Target, a leucine-rich repeat-containing protein from Candidatus Electronema aureum: MSKEEALRRIKEAAETGATELNLDFQKLTELPLELFQLTNLTCLALVHNHLTSLPPEIVQLTNLRELWLYGNPLTSPPIEIAYKGIKAIREYFAAAKEGTKE

Starting binder, an antibody Fv with heavy and light variable domains: VH: EVQLVESGGGLVQPGRSLRLSCAASGFTFSDQQMHWVRQAPGKGLEWVSGISSGGRMIGYADSVKGRFTISRDNAKNSLYLQMNSLRAEDTALYYCAKVNSSGSFGGIGLDVWGQGTMVTVSS VL: DIQMTQSPSSVSASVGDRVTITCRATQGIKYLLAWYQQKPGKAPKLLIYAGSKLQSGVPSRFSGSGSGTDFTLTISSLQPEDFATYYCQQGYGITATFGGGTKVEIK

A model of the two together, with the target as the first chain:
Amino acid sequence: MSKEEALRRIKEAAETGATELNLDFQKLTELPLELFQLTNLTCLALVHNHLTSLPPEIVQLTNLRELWLYGNPLTSPPIEIAYKGIKAIREYFAAAKEGTKE
Amino acid sequence: EVQLVESGGGLVQPGRSLRLSCAASGFTFSDQQMHWVRQAPGKGLEWVSGISSGGRMIGYADSVKGRFTISRDNAKNSLYLQMNSLRAEDTALYYCAKVNSSGSFGGIGLDVWGQGTMVTVSS
Amino acid sequence: DIQMTQSPSSVSASVGDRVTITCRATQGIKYLLAWYQQKPGKAPKLLIYAGSKLQSGVPSRFSGSGSGTDFTLTISSLQPEDFATYYCQQGYGITATFGGGTKVEIK
């Protein structure tokens, strides 16, 4: 359903070398792993999905300048950090890794 | 010097169309999100439409959705607004504006504005 | 869409006064807020972005603050050139919404 459409858009972006990917309103509860192969992305839109967290793999998208997360029930990173943008998100994951009690 | 220059405004009858242009210079246009904002005479600012740097992500205000089309030509450093089915309430000064290049903080701040082009829709 | 309510609609003030303008959003937008100044016949000028970041070239007497859904622009000591209309704006992703404006007039 919406995961299928998200995967279709990810495949198209991979084939075309797209730098912008819109996954708004896809009812995603998690990000497909295929997303993290799109290293050319400069903008990723995830507005109004059902994400409670971002996976640390998001930092593999090293060319991202914009990550749109409005309308997700995020707890990790906290919404205040997420809205500061991708730089703050990268810093969050770097700090969380250092603070891991494992 | 960073500049935005709007053109294409004028007096038109209701139901007609106009196409606005915005010529950009002094920055890398293809890296920047662009917006149209309008201001009716004696009124406040109203956001109209926005377009991502690559042109794949587009937003419209509800008041113009279905009638207006934003587009850009990155090779010509130009932003456009096609306005169809114009109404009297579309009468306004139309600004183009660019997002602050320091805006990596996740919010939209419009740091450079043109002087605007006037659109008057009247019988 | 997020709605913005700006208050007051106007304020009369004297040079040297501290002026505070309030913007309320229908949803939390802490780092999504910008403030603009507009003088008659001129395009708006960005003052504050990301809630509290001062735009380059803007005097330090301007500051932005707030949390949750309530935000303020403060002019710590009003100058003659500060008589203008001020707008708050939230903007995220590809969409934006302006407040109704606050006119700061000479008393």
């Amino acid at each position: 359903m919406s995961k299928e459409e998200a995967l279709r858009r990810i495949k198209e972006a991979a084939e075309t070398g797209a730098t912008e990917l819109n996954l708004d309103f896809q009812k995603l509860t998690e990000l497909p792993l295929e997303l993290f192969q799109l290293t050319n992305l400069t903008c990723l839109a995830l507005v109004h999905n059902h994400l409670t967290s971002l996976p640390p793999e998001i930092v593999q998208l090293t060319n991202l300048r914009e990550l749109w997360l409005y309308g997700n029930p995020l707890t990790s990173p906290p919404i205040e950090i997420a809205y500061k943008g991708i730089k703050a998100i990268r810093e969050y994951f770097a700090a969380a890794k250092e603070g891991t009690k494992e | 010097e960073v500049q935005l220059v709007e053109s294409g405004g004028g007096l038109v009858q209701p139901g007609r169309s106009l196409r606005l242009s915005c010529a950009a210079s002094g920055f890398t246009f293809s890296d920047q999100q662009m917006h149209w904002v309008r201001q009716a005479p004696g009124k406040g600012l109203e956001w109209v439409s926005g377009i991502s740097s690559g042109g794949r992500m587009i937003g419209y205000a509800d008041s113009v959705k279905g009638r207006f089309t934003i587009s850009r030509d990155n090779a010509k450093n130009s932003l456009y607004l096609q306005m169809n089915s114009l109404r009297a309430e579309d009468t306004a000064l139309y600004y183009c504006a660019k997002v602050n290049s320091s805006g990596s903080f996740g919010g939209i701040g419009l740091d450079v504005w043109g002087q605007g082009t006037m659109v008057t829709v009247s019988s | 869409d997020i709605q913005m309510t700006q208050s007051p609609s106007s304020v009369s003030a004297s040079v040297g006064d501290r002026v505070t303008i309030t913007c309320r959003a229908t949803q939390g937008i802490k780092y999504l807020l910008a403030w603009y100044q507009q003088k008659p016949g001129k395009a708006p000028k960005l003052l504050i972005y990301a809630g509290s970041k001062l735009q380059s070239g803007v005097p330090s007497r301007f500051s932005g603050s707030g949390s949750g859904t309530d935000f303020t622009l403060t002019i710590s000591s009003l100058q003659p050139e500060d008589f203008a209309t001020y707008y708050c704006q939230q903007g995220y992703g590809i969409t934006a919404t302006f407040g109704g404006g606050t006119k700061v007039e000479i008393k």

The site spans target strands (including E20, N22, E66, L67 and W68), adjoining loops (V47, R65 and L69 to N72) and helical residues around Y83. At the start, heavy S52, S53, G54 and R56 hydrogen-bond to target E20, and heavy M57 lies across the strands. Light Y31, Y92 and I94 rest against target Y83, Y70 and W68, respectively. Numbering runs sequentially along each chain and follows no antibody scheme. All structures and effects on binding described here come from computation, not from experiment.

## Mutant 1: light Y31H

Light Y31, in CDR-L1, packs against target Y83. With histidine in its place, the mutant ranks lower than the starting design, which remains the working design. No reliable binding pose emerges. The smaller ring may offer Y83 less surface, though this is only an inference.

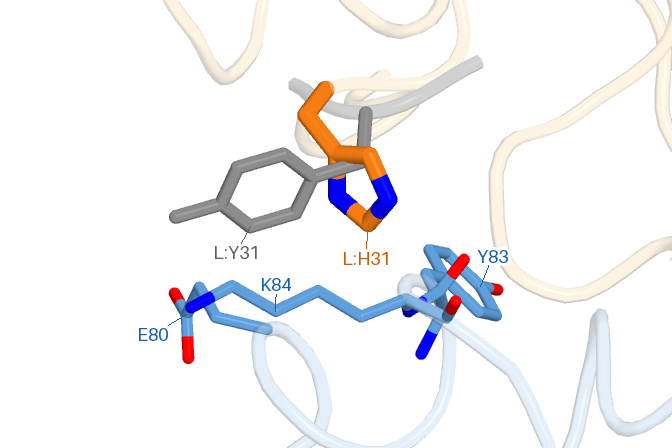
Light Y31H on the earlier pose near target E80, Y83 and K84, with the old side chain gray, the new one orange and target residues blue. Dashes in these pictures mark polar contacts in a single prediction; a bond that most other predictions lack is treated as absent in the text.

## Mutant 2: heavy G107P

Heavy G107 lies in CDR-H3 and has no lasting contact with the target. Proline here lowers predicted affinity and is dropped. The complex cannot be modelled with confidence, perhaps because proline restricts a backbone that needs glycine's freedom.

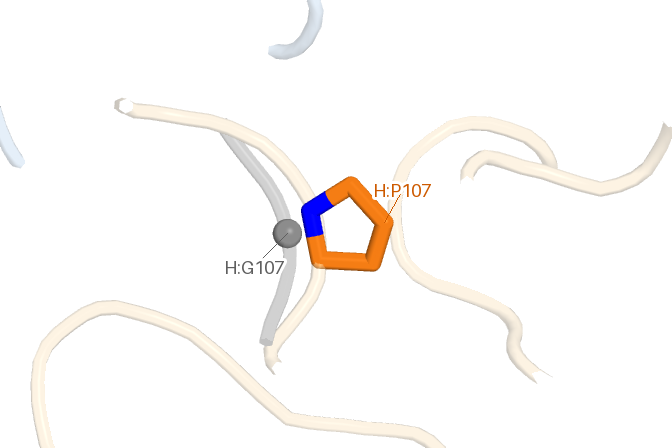
Heavy G107P on the earlier pose, with no target residue close enough to draw.

## Mutant 3: heavy Q33R, heavy F105Y, light Y31R

Heavy Q33 (CDR-H1) grazes target E66 and W68, heavy F105 (CDR-H3) grazes target Y83, and light Y31 packs against Y83. The triple mutant ranks far higher and becomes the working design.

Heavy R33 forms a salt bridge with target E66 and packs against E66 and W68, a setting that suits a long, positive side chain. Heavy Y105 settles against target Y83 and K84. Light R31 only brushes target E80, while light K30 takes up contact with Y83; heavy M57 leaves target L21 and A45. The salt bridge and tyrosine packing are plausible sources of the gain, but no swap is isolated.

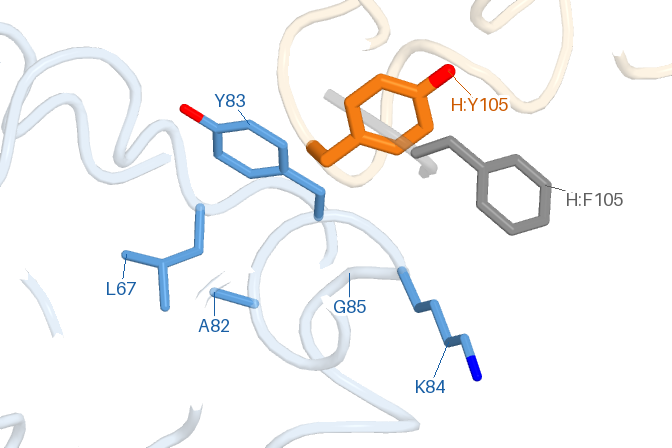
Heavy F105Y, with the old binder placed on the new pose, near target A82, Y83 and K84.

## Mutant 4: heavy G55L, light I29L, light Y92E

Heavy G55 and light I29 make marginal contact with target E20 and Y70, respectively, and light Y92 (CDR-L3) packs against target V47. Predicted affinity falls sharply, and the swaps are discarded. The pose is too uncertain to assign contacts. Glutamate is probably a poor partner for nonpolar V47, and leucine may strain the CDR-H2 turn.

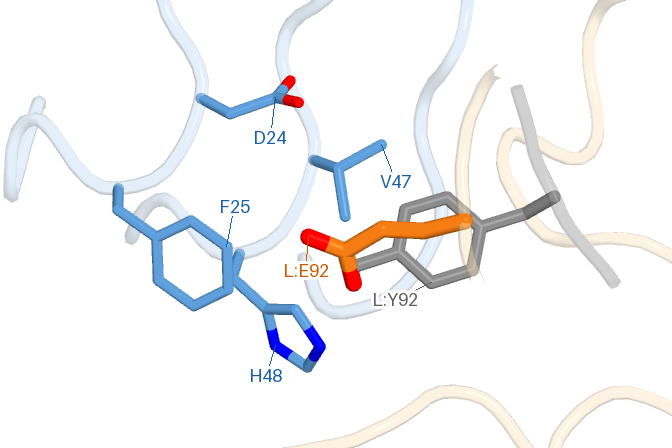
Light Y92E near target D24, F25, V47 and H48.

## Mutant 5: heavy G103E

Heavy G103, in CDR-H3, sits at the edge of target E66 and W68. The glutamate mutant ranks lower, leaving the working design unchanged. Heavy E103 finds no stable partner, and the contacts give no clear reason for the decline.

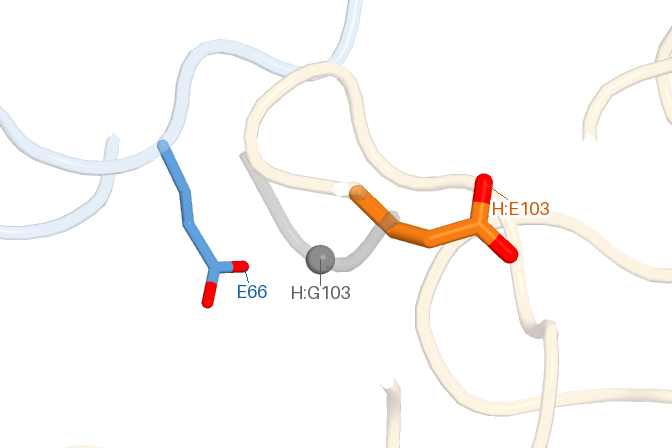
Heavy G103E near target E66.

## Mutant 6: heavy D31W, heavy S104G, light R31K

Heavy D31 packs against target R65 and forms a salt bridge with it. Heavy S104 shares a backbone hydrogen bond with target L67, and light R31 brushes target E80. Together the swaps rank far lower and are not kept.

Heavy W31 still packs against R65 but cannot pair with its charge. Heavy G104 loses the L67 bond, possibly through added flexibility, and light K31 has no lasting contact. These losses likely outweigh a new hydrogen bond from heavy S53 to target E66 and renewed packing of heavy M57 on target A45.

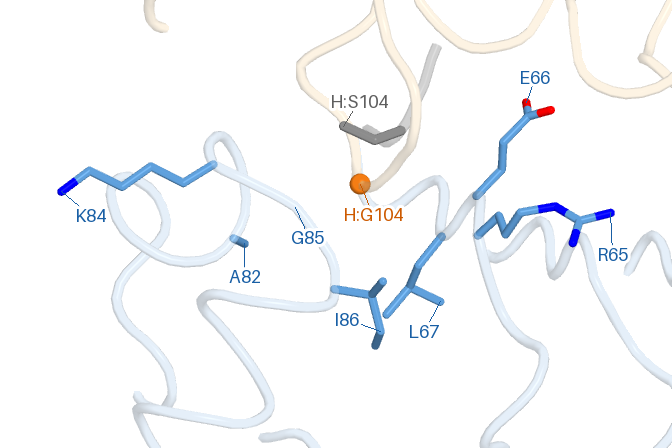
Heavy S104G near target E66, L67, A82, G85 and I86.

## Mutant 7: light K30E

Light K30, in CDR-L1, packs against target Y83. Reversing its charge gives a much lower predicted affinity, so the working design keeps lysine.

Light E30 packs against target Y70 and hydrogen-bonds to the backbone of G71, but the pose shifts. Heavy Y105 gains target L69 and Y70, and heavy R56 packs against target E20. Meanwhile heavy S53 loses a hydrogen bond to E20, and heavy M57 leaves E20 and N22. In this background, the local gains appear to come at the expense of CDR-H2.

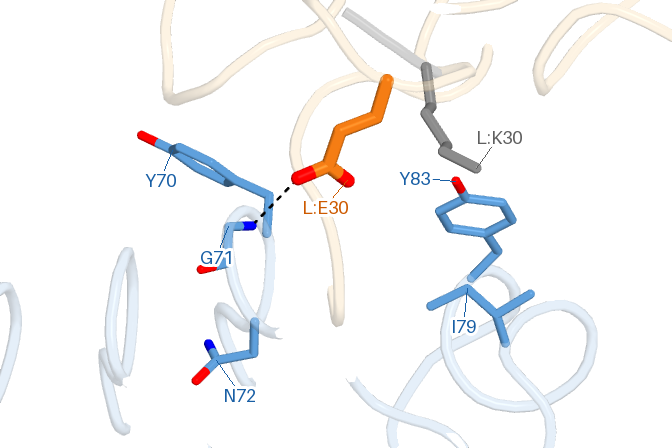
Light K30E near target Y70, G71, N72 and Y83.

## Mutant 8: heavy S52V, heavy S104A, light G28K

Heavy S52 hydrogen-bonds to target E20, while the backbones of heavy S104 and light G28 bond to target L67 and Y70, respectively. This mutant ranks far below the working design and is set aside. It yields no dependable pose. Valine cannot replace the hydroxyl that engages E20, and the other swaps may disturb backbone bonding, but their shares are unknown.

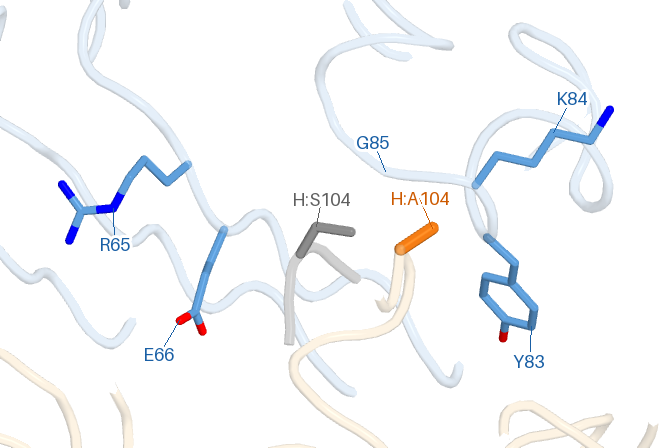
Heavy S104A on the earlier pose near target R65, E66, Y83, K84 and G85.

## Mutant 9: heavy R56S

Heavy R56, in CDR-H2, packs against target A18 and bonds to target E20 through its backbone. Predicted affinity is higher with serine, which enters the working design.

Heavy S56 gives up A18, keeps the backbone bond and adds a side-chain hydrogen bond to E20. Arginine had formed no salt bridge there despite its charge. A short hydroxyl side chain seems better placed to reach a carboxylate held so close to the loop.

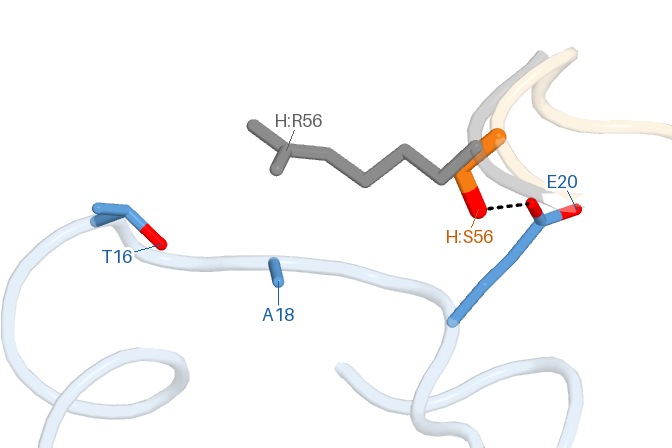
Heavy R56S near target T16, A18 and E20.

## Mutant 10: heavy R33Q, heavy S53G, heavy S102D

Heavy R33 pairs with target E66 and packs against W68. Heavy S53 bonds to target E20 through both backbone and side chain, and heavy S102 has no consistent contact. The combination ranks far lower and is rejected.

Heavy Q33 retains a neutral hydrogen bond and packing with E66, heavy G53 keeps only its backbone bond, and heavy D102 gains no partner. The pose moves: heavy M57 regains target L21 and A45, but heavy S104 loses target L67, and heavy Y105 and light R31 leave target Y83. Weaker anchoring at both glutamates may allow this drift.

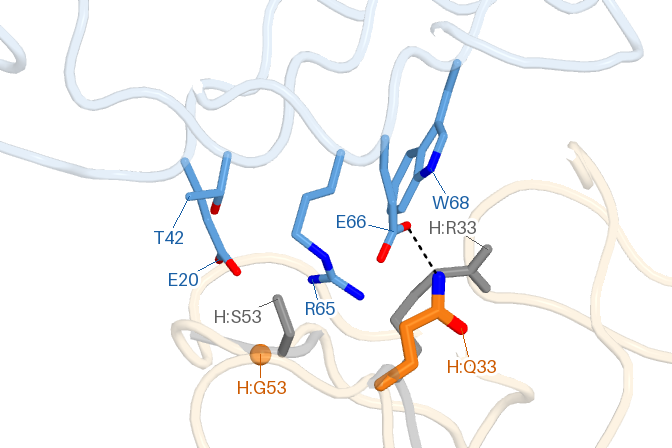
Heavy R33Q and S53G near target E20, R65, E66 and W68.

## Mutant 11: heavy R33H, heavy S53R, light G93M

Heavy R33 and S53 again start from their bonds to target E66 and E20, and light G93 (CDR-L3) skims target W68. A large drop in predicted affinity follows, and the working design stands. No credible pose is found. Histidine is shorter than arginine and mostly neutral, so it probably cannot sustain the salt bridge, while the other swaps may crowd the interface.

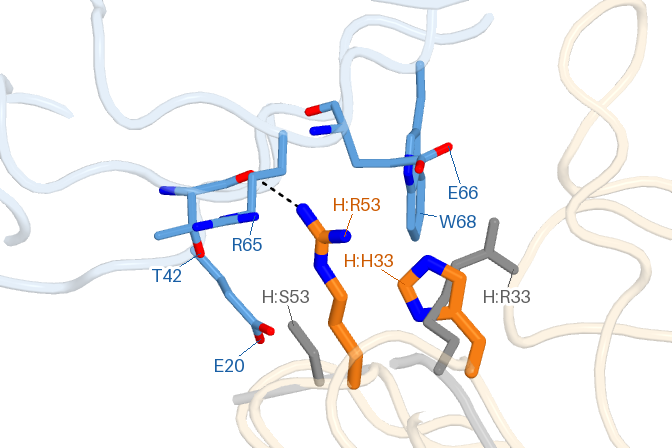
Heavy S53R and R33H near target E20, R65, E66 and W68.

## Mutant 12: heavy G103E, heavy G109A, light K30E

Heavy G103 skirts target E66 and W68. Neither heavy G109 (CDR-H3) nor, in the current working design, light K30 makes steady contact. The mutant ranks higher, and all three swaps are carried forward.

Light E30 packs against target Y70 and hydrogen-bonds to Y83 and the G71 backbone. Heavy E103 and A109 have no lasting contacts, yet their loop engages more closely. Heavy S104 packs against target E66 and bonds to the I86 backbone, and heavy Y105 forms a backbone bond with target L69. Heavy M57 loses target C43.

Both glutamate swaps ranked lower alone, so their effects evidently depend on context. Heavy S56 may now steady the E20 end, or heavy A109 may reshape CDR-H3; these explanations cannot be separated.

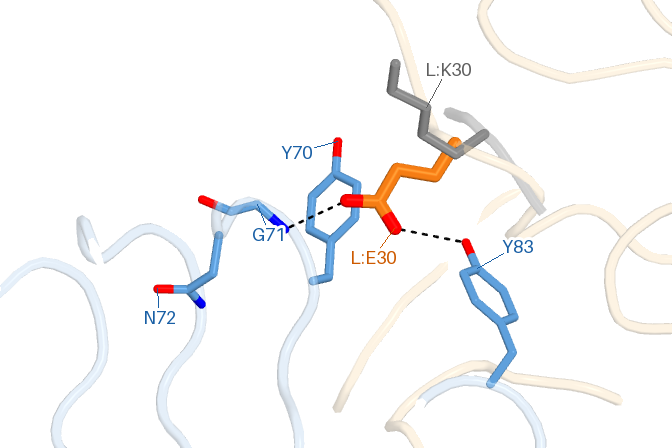
Light K30E near target Y70, G71, N72 and Y83.

## Mutant 13: heavy G54N, light G28Y, light L32W

The backbones of heavy G54 and light G28 bond to target E20 and Y70, respectively, and light L32 packs against target Y70 and Y83. Enlarging all three gives a far lower rank, and none is retained. The modelled pose is unreliable. Crowding is a reasonable guess, since each position already lies against the target.

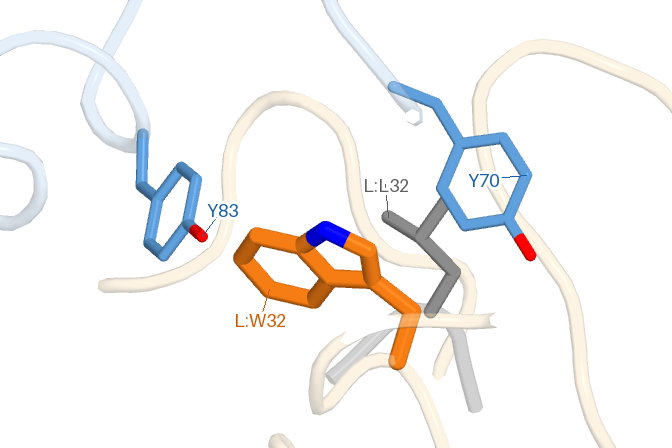
Light L32W near target Y70 and Y83.

## Mutant 14: heavy R33Q, light R31H, light K53T

Heavy R33 engages target E66 and W68. Light R31 now packs against target Y83 and makes a backbone hydrogen bond with it, while light K53 (CDR-L2) brushes Y83 and K84. Predicted affinity is lower, so the swaps are dropped.

Heavy Q33 loses the salt bridge and scarcely reaches the target. Light H31 keeps only the packing, and light T53 has no stable contact. Light E30 and L32 also lose their hold on Y83, and heavy S104 stops packing against E66. Loosening at both E66 and Y83 probably contributes.

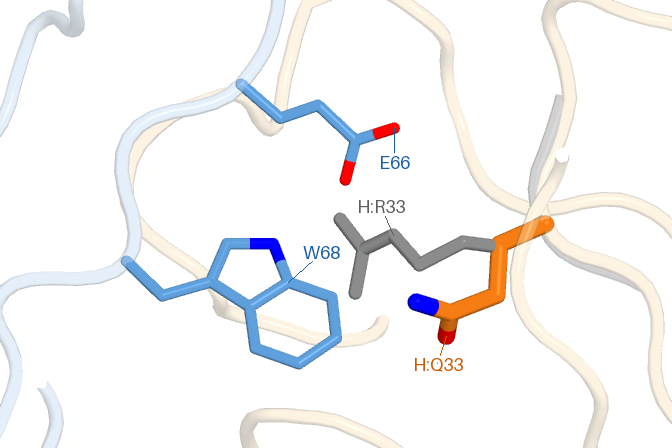
Heavy R33Q near target E66 and W68.

## Mutant 15: heavy D31G, heavy S53D, light I29F

Heavy D31 holds target R65 through packing, a backbone bond and a salt bridge. Heavy S53 hydrogen-bonds to target E20 and R65, and light I29 grazes target Y70. The mutant ranks below the working design and does not replace it.

Heavy G31 nearly loses R65. Heavy D53 takes over the salt bridge and keeps its backbone bond to E20, but brings a negative charge close to that glutamate. Light F29 packs against Y70 and heavy M57 regains target C43, while heavy Y105 leaves target L69 and Y70 and heavy S104 loses its I86 bond. Repulsion and looser CDR-H3 contact may outweigh the gains.

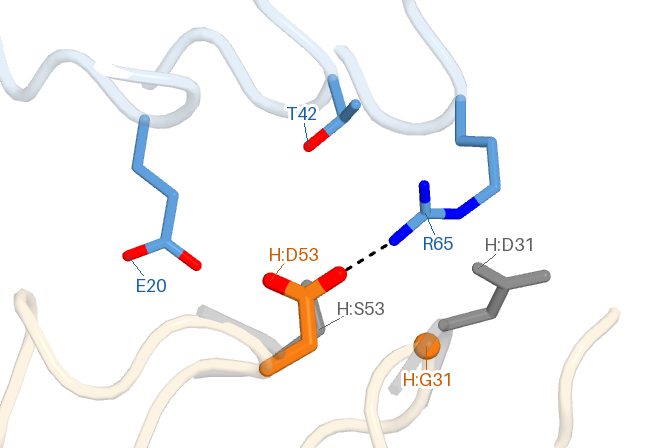
Heavy S53D and D31G near target E20, T42 and R65.

## Mutant 16: heavy S30T

Heavy S30, in CDR-H1, makes only glancing contact with target R65. Threonine leaves predicted affinity essentially unchanged, and serine stays. Heavy T30 is just as peripheral, so its extra methyl group probably has little to act on.

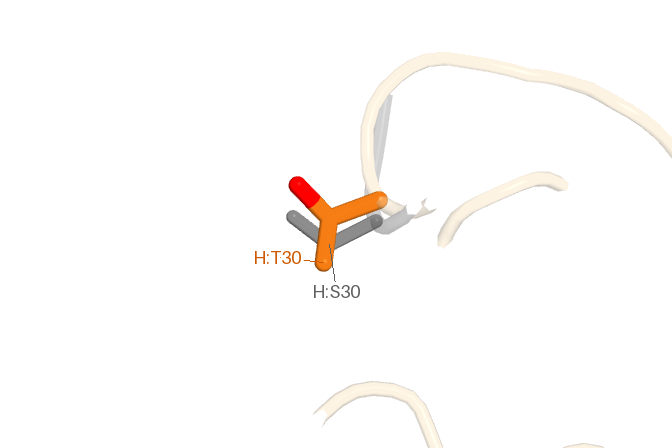
Heavy S30T, with no target residue close enough to draw.

## The final design and the target's preferences

Mutant 12 is the best design overall. It ranks far above the start and has a confidently predicted interface. It carries heavy Q33R, R56S, G103E, F105Y and G109A, with light K30E and Y31R.

Final sequence: VH: EVQLVESGGGLVQPGRSLRLSCAASGFTFSDQRMHWVRQAPGKGLEWVSGISSGGSMIGYADSVKGRFTISRDNAKNSLYLQMNSLRAEDTALYYCAKVNSSESYGGIALDVWGQGTMVTVSS VL: DIQMTQSPSSVSASVGDRVTITCRATQGIERLLAWYQQKPGKAPKLLIYAGSKLQSGVPSRFSGSGSGTDFTLTISSLQPEDFATYYCQQGYGITATFGGGTKVEIK

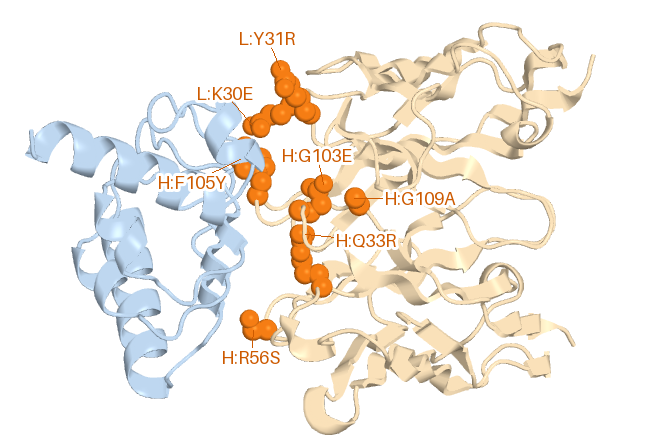
The final complex, with the target pale blue, the binder pale orange and side chains that differ from the start as orange spheres.

The predictions favor small hydrogen-bond donors around target E20: serines at heavy 52, 53 and 56, with glycine at heavy 54 and heavy M57 packed alongside. They favor opposite charges at the neighboring target residues R65 and E66, supplied by heavy D31 and R33. Heavy S104 and Y105 bond to the target backbone at L67 and L69, and the tyrosine also covers target Y70 and Y83. Light G28, E30, R31 and L32 surround those same target tyrosines with packing and hydrogen bonds, while aromatic light Y92 meets target V47 and Y70. Light E30 and heavy E103 are supported only in the final combination.

The predictions argue against bulk in the CDR-H2 turn, an acid beside target E20, loss of either charge pair, proline at heavy 107 and histidine at light 31. Most of these cautions come from combined swaps, so they apply more firmly to regions than to single residues.